Designing a minibinder for MJ1514

The target is MJ1514, a putative gamma-glutamylcyclotransferase from Methanocaldococcus jannaschii.

Target sequence: MEYVFVYGSLRKGFWNHEPYLKNSKFIGKGKTKEKYAMYVNIIPYVVENEKISHIVGEVYEVDEKTLKRIDCLEGHPDYYRRKKVSIILDSGKEIEAWLYFYPESCGILVESGDYKDYRG

Starting binder: DKEFIKKIREYAKKQKKIFKNPSHVAFHLQKYVGFLNQEIYQKISEDFEELKKKYIKKGDIEKLIELIEKAQ

In silico complex, binder last:
Amino acid sequence: MEYVFVYGSLRKGFWNHEPYLKNSKFIGKGKTKEKYAMYVNIIPYVVENEKISHIVGEVYEVDEKTLKRIDCLEGHPDYYRRKKVSIILDSGKEIEAWLYFYPESCGILVESGDYKDYRG
Amino acid sequence: DKEFIKKIREYAKKQKKIFKNPSHVAFHLQKYVGFLNQEIYQKISEDFEELKKKYIKKGDIEKLIELIEKAQ
């Protein structure tokens, strides 16, 4: 079992949540411990080397099959590349989880780090 | 649906301006299909991967758009 931190289309209420995570255990809402940058052109891109905001998202516990399906969705490692990062859950607990980074920015900076704040 | 395919073609044009590598254009086009219609995305996912491996070159994105169009 692995922990995955999702910040975009895989979040609850977004279009990839149900196909990929409906059977996975929700661990909690949280933010990245470190700062990164979220850019959005319909699809969000978290860029590791820019320190703008704590990225807002959700942590799920996934089995190996589900992790492989998400890797395929994100085109890991050729497009998005996942790394383990520290997440501070809303409960205050710290957990390590996989985050899918993109090597370059595309679109509009969302300074809050929350994909829900994207306005087109 | 004409509006669906119009959105797909417009998005592909934008991605070709951003990404020089056609495989990145194809990847982002595939994810945009999922944004517009998750059922079509699931329908084409295996065929799309095969096309990306065999036929994706600069200028060959039209074959991927044809696949999307047929899956409607």

All structures and outcomes here are computed from models of the binding interface, not measured.

1. The first mutant combines I18L, F35K and Y41F. In the starting binder, I18 on helix 1 touches target C106, F35 on helix 2 lies against target W15 and I42, and Y41 on helix 3 meets target L73. The replacements are expected to reduce affinity greatly. No reliable binding arrangement emerges, so the loss cannot be traced to any one contact. The starting sequence remains the working design.

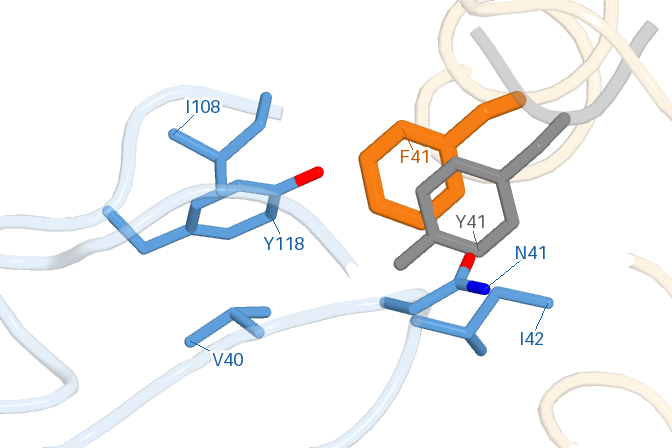
Y41F near target N41, I42 and Y118, with the old binder overlaid on the new pose, the old side chain in gray, the new one in orange and target residues in blue. Here and below, any dashes link polar atoms that lie close in one sampled model; a bond that most other predictions lack is treated as absent in the text.

2. Y11F, F35S and Q38R come next. Y11 on helix 1 touches target I42, F35 covers target W15 and I42, and Q38 on helix 3 hydrogen-bonds to target N16 while resting on P19. Predicted affinity falls, and the binder's placement is uncertain. Serine may be too short to cover the nonpolar patch, although the other replacements could also be responsible.

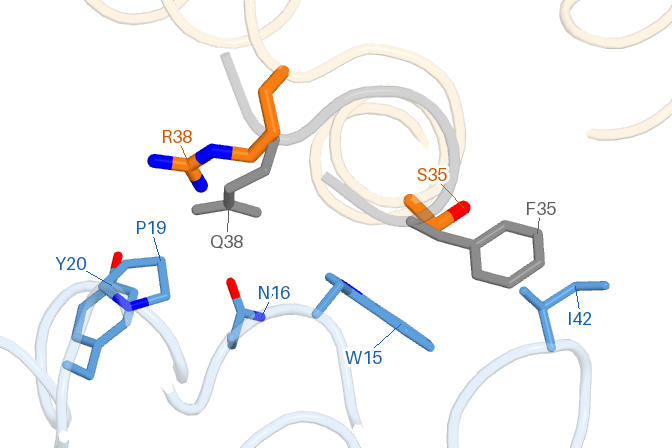
Q38R and F35S with target W15, N16, P19, Y20 and I42.

3. This mutant pairs F35K with S45M, changing the ring beside target W15 and I42 and a helix 3 serine that has no lasting contact. A large reduction in affinity is expected. The model gives no dependable complex from which to read a cause.

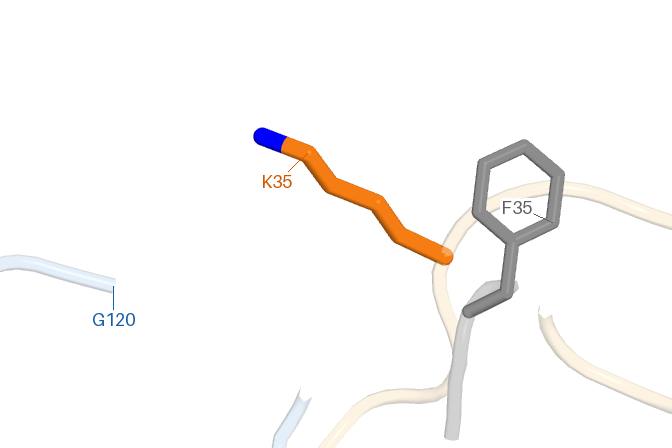
F35K near target G120, with the old binder overlaid on the new pose.

4. F35K is now paired with F48Y. F35 lies against target W15 and I42, whereas F48 on helix 4 has no regular partner. The pair is expected to enhance affinity, and both replacements enter the working design. K35 keeps both contacts, plausibly through the hydrocarbon part of its side chain, and Y48 reaches target C72. Elsewhere, binder F19 gains contact with target Y45, and binder K57 forms a salt bridge with target D78. Since F35K also appears in mutants 1 and 3, its effect seems to depend on what accompanies it.

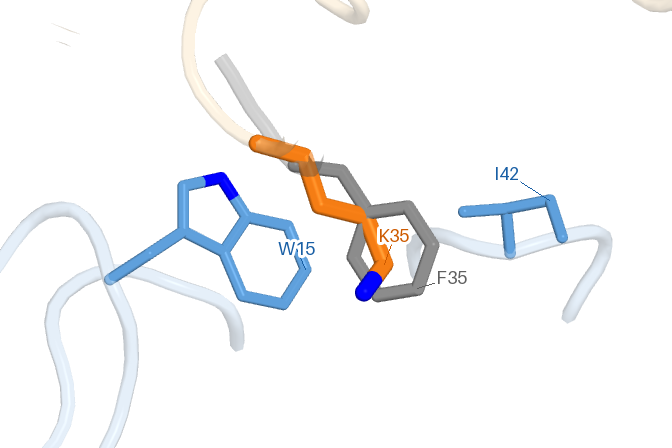
F35K with target W15 and I42.

5. The replacements are F27Q and H28D on helix 2 and Q42E on helix 3. F27 sits among target E74, G75, Y79 and Y80. H28 touches target Y45, Y80 and Y102, hydrogen-bonding to the last, while Q42 only grazes target P19, Y20 and R69. Affinity is expected to drop. Q27 hydrogen-bonds to the backbone of target C72 and L73, and D28 to target Y45 and Y79, but neither packs against Y80, and E42 finds no steady partner. Binder Q38 also loses its bond to target N16, and binder Y41 leaves target L73. The new polar contacts apparently do not repay the lost packing.

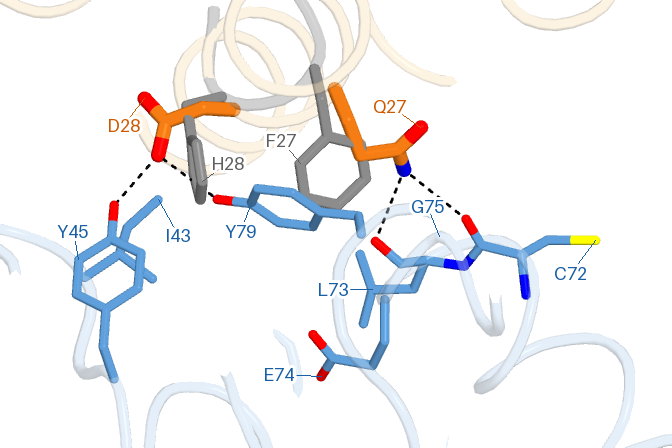
F27Q and H28D with target Y45, C72, L73, G75 and Y79.

6. S45M and K70S alter residues on helices 3 and 5, neither of which consistently touches the target. Predicted affinity rises, so the working design takes on both. M45 now lies against target C72, while S70 stays out of contact. A long, flexible, nonpolar methionine suits a cysteine surface beyond the reach of serine, making it the likelier contributor. It is not tested alone, however, and mutant 3 shows that it does not ensure a gain.

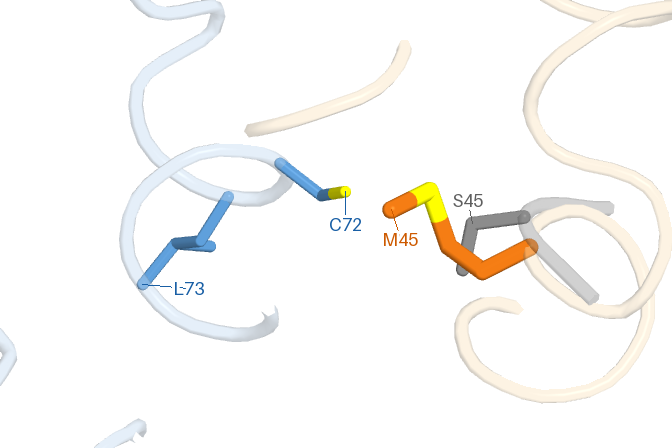
S45M with target C72 and L73.

7. V25A shortens a helix 2 residue with no regular target contact, and Y41F removes the hydroxyl from the ring touching target L73. Together they are expected to reduce affinity sharply. The complex is too uncertain for contacts to explain this. Valine might support the binder's own fold, but that is conjecture.

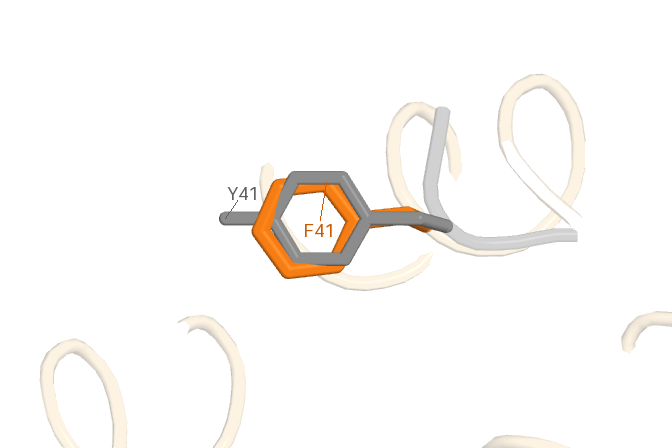
Y41F, with the old binder overlaid on the new pose.

8. Here Y41F accompanies Q15G. Y41 rests on target L73, and Q15 on helix 1 hydrogen-bonds to target N41. Much weaker binding is predicted, with no trustworthy placement of the binder. Glycine has no side chain to make that bond and tends to loosen helices, a possible cost when nothing compensates.

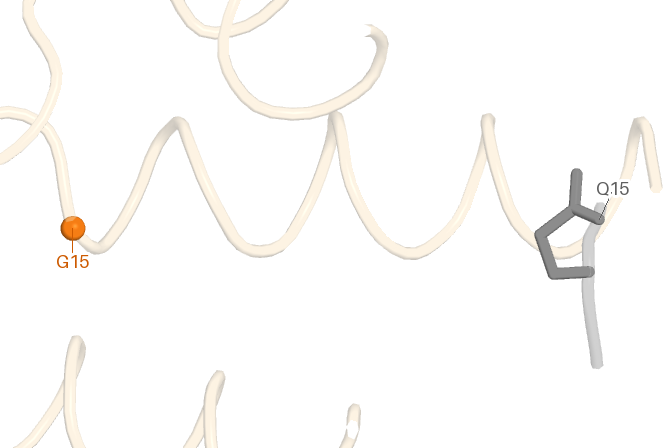
Q15G, with the old binder overlaid on the new pose.

9. H28F is combined with K35F, which restores the starting residue. In the working design, H28 touches target I43, Y45 and Y102 and hydrogen-bonds to Y45, while K35 covers target W15 and I42. This combination is expected to reduce affinity greatly, and its contacts cannot be assigned with confidence. Phenylalanine keeps a ring at position 28 but lacks histidine's hydrogen-bonding nitrogens, which may matter in this setting.

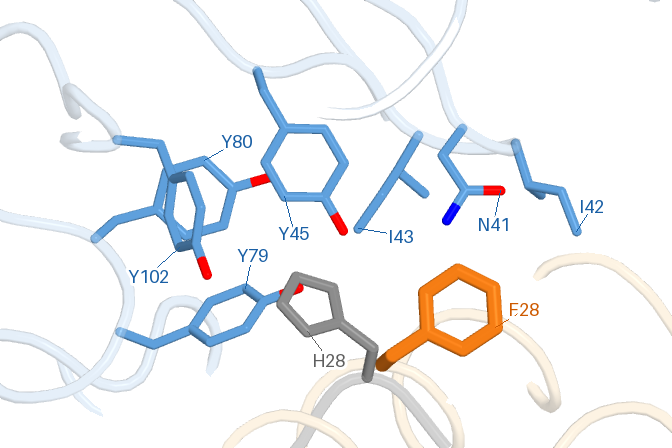
H28F with target I43, Y45, Y80 and Y102.

10. F19I and Q38F change two separate sites. F19, in a binder loop, touches target Y45, Y102 and C106. Q38 hydrogen-bonds to target N16 and the backbone of W15, and rests on P19. Predicted affinity falls steeply, and no convincing complex forms. Isoleucine offers the target tyrosines no flat ring, and phenylalanine cannot reproduce glutamine's hydrogen bonds, so either loss could contribute.

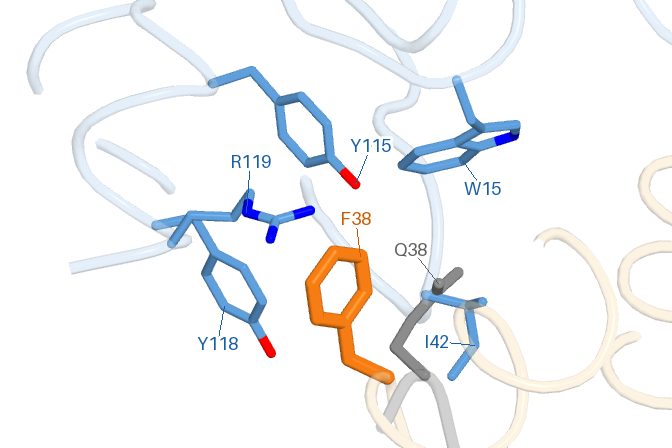
Q38F near target W15, I42 and Y118, with the old binder overlaid on the new pose.

11. H28F and K35Y replace the histidine against target I43, Y45 and Y102 and the lysine against target W15 and I42. Reduced affinity is expected. Y35 keeps the same partners, but F28 settles against target N41, I42 and I43, away from the tyrosines. Binder S23 loses its hydrogen bond to target Y79, and binder I18 leaves target C106. New contacts with target D78 and Y79 suggest a shifted fit that does not make up for these losses.

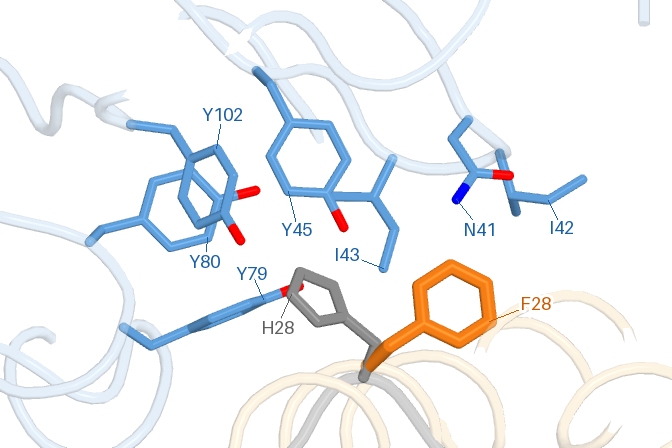
H28F with target N41, I42, I43, Y45 and Y102.

12. Q15G and H28F replace the side chains that hydrogen-bond to target N41 and Y45, respectively. The expected result is a large loss of affinity. Removing both bonds may leave the binder poorly anchored, though the modelled arrangement is too doubtful to confirm it.

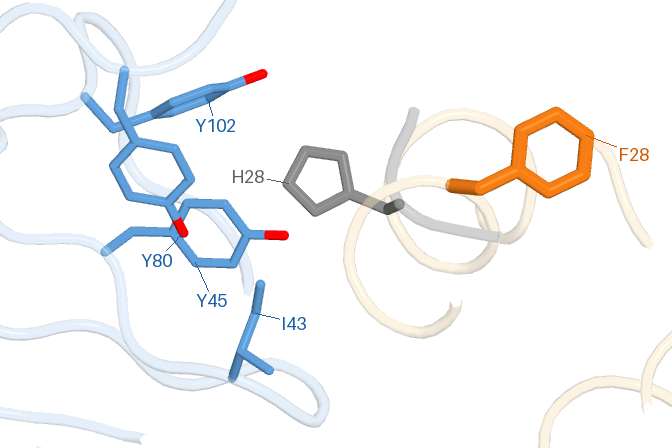
H28F with target I43, Y45, Y80 and Y102.

13. This mutant carries K31M and Q42P. K31 on helix 2 lies along target I43 and forms a salt bridge with target E74, while Q42 just brushes target P19, Y20 and R69. The changes are expected to reduce affinity. M31 touches target I43 and Y80 but has no charge to pair with E74, and P42 makes no lasting contact. Binder Q38 loses target N16 and P19, and binder F19 loses target Y45. Both the missing salt bridge and distortion of helix 3 by proline are plausible causes.

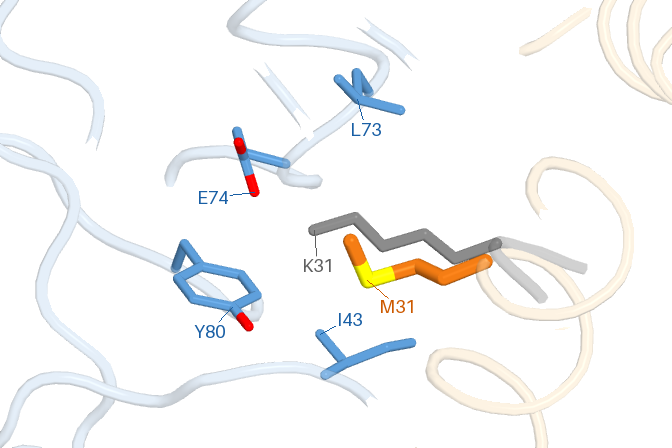
K31M with target I43, L73, E74 and Y80.

14. Q30M, I40L and Y41F are made together. Q30 on helix 2 and I40 on helix 3 have no consistent target partners, and Y41 touches target L73. This set is expected to enhance affinity and is carried into the working design. F41 retains the leucine contact, which needs no hydroxyl, while M30 and L40 stay off the interface. Binder Q42 gains a hydrogen bond to target Y20. Helix 3 may be seated more favorably, but no single replacement can be credited, especially as Y41F also occurs in mutants 1, 7 and 8.

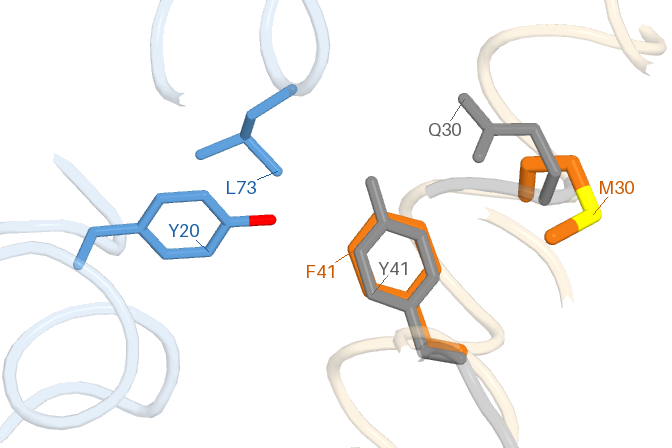
Y41F and Q30M with target Y20 and L73.

15. Q15G, H28F and K35F are applied to the updated working design. Q15 hydrogen-bonds to target N41, H28 bonds to target Y45 and Y102 and also touches Y80, and K35 covers target W15 and I42. Predicted affinity is essentially unchanged, and the replacements are not kept. G15 loses its contact, but binder Y11 and K14 now hydrogen-bond to target N41. F28 fits against target I43, Y45, Y80 and Y102, and F35 keeps the lysine's partners. These substitute contacts may explain why the replacements from mutants 9 and 12 are tolerated here.

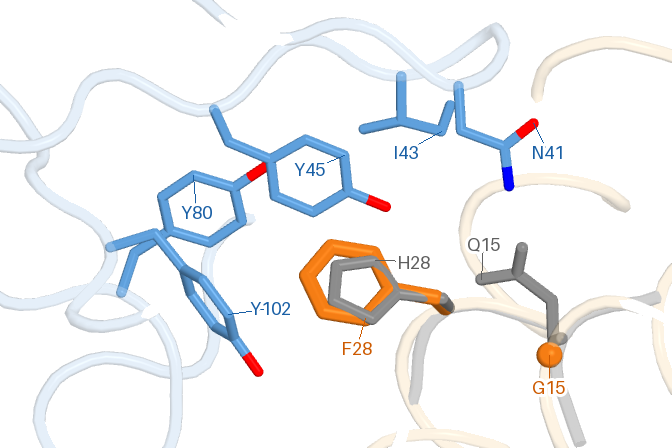
H28F and Q15G with target N41, I43, Y45, Y80 and Y102.

16. H28L and Y32V exchange two helix 2 rings for branched aliphatic side chains. H28 engages target Y45, Y80 and Y102, and Y32 touches target I42. Affinity is expected to decline. V32 still reaches target I42, but L28 touches only target I43. Binder S23 loses its bond to target Y79, and binder F27 gives up target E74 and Y80 as it and binder H24 pick up target D78. Poorer contact with the tyrosine cluster is the likely cost.

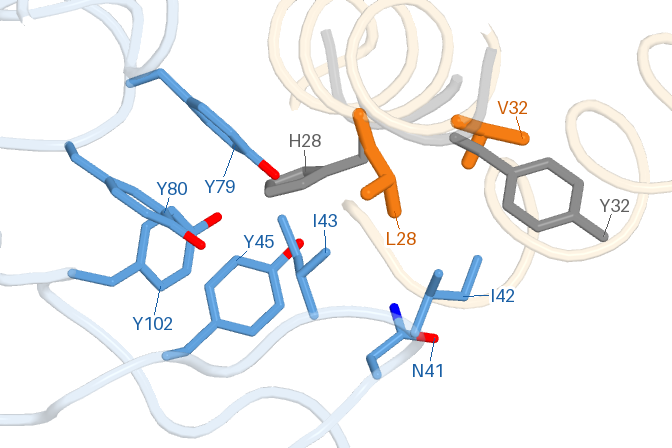
H28L and Y32V with target I42, I43, Y45, Y79, Y80 and Y102.

The best design is mutant 14, which carries Q30M, F35K, I40L, Y41F, S45M, F48Y and K70S. Together these are expected to enhance affinity greatly over the starting binder, and the interface is modelled with confidence.

Final binder: DKEFIKKIREYAKKQKKIFKNPSHVAFHLMKYVGKLNQELFQKIMEDYEELKKKYIKKGDIEKLIELIESAQ

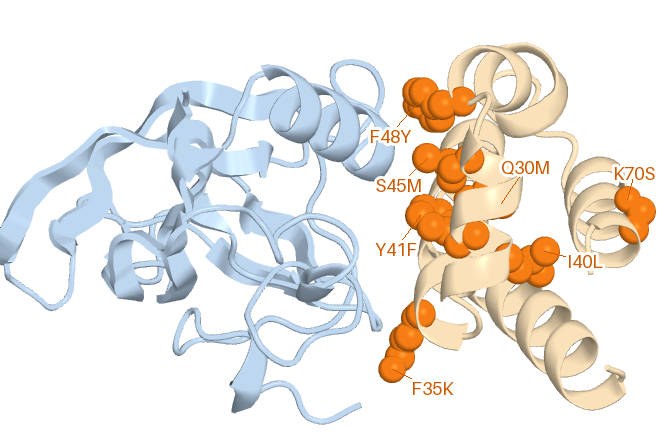
The final complex, with the target in pale blue, the binder in pale orange and side chains that differ from the start as orange spheres.

Against this target, the predictions favor rings at binder positions 19, 24, 27 and 28, facing the cluster of target Y45, Y79, Y80 and Y102, with binder S23 hydrogen-bonding to Y79. Histidine at 28 supplies both packing and hydrogen bonds, whereas phenylalanine is tolerated in only one combination. Lysine at 31 suits target I43 and E74 by joining a nonpolar stem to a positive charge. Binder Y11 and Y32 cover target I42, and either lysine or phenylalanine at 35 can span target W15 and I42, depending on the surrounding sequence.

Around this center, the models favor glutamines at 15, 38 and 42 for hydrogen bonds to target N41, N16 and Y20. They also favor bulky, largely nonpolar side chains at 41, 45 and 48 against target L73 and C72, and lysines at 52 and 57 beside target D78. They disfavor combinations that put nonaromatic residues into the tyrosine cluster, remove the charge at 31 or the amide at 38, or place proline in helix 3. Because the same replacement can accompany either a predicted gain or a loss, each is best judged together with its partners.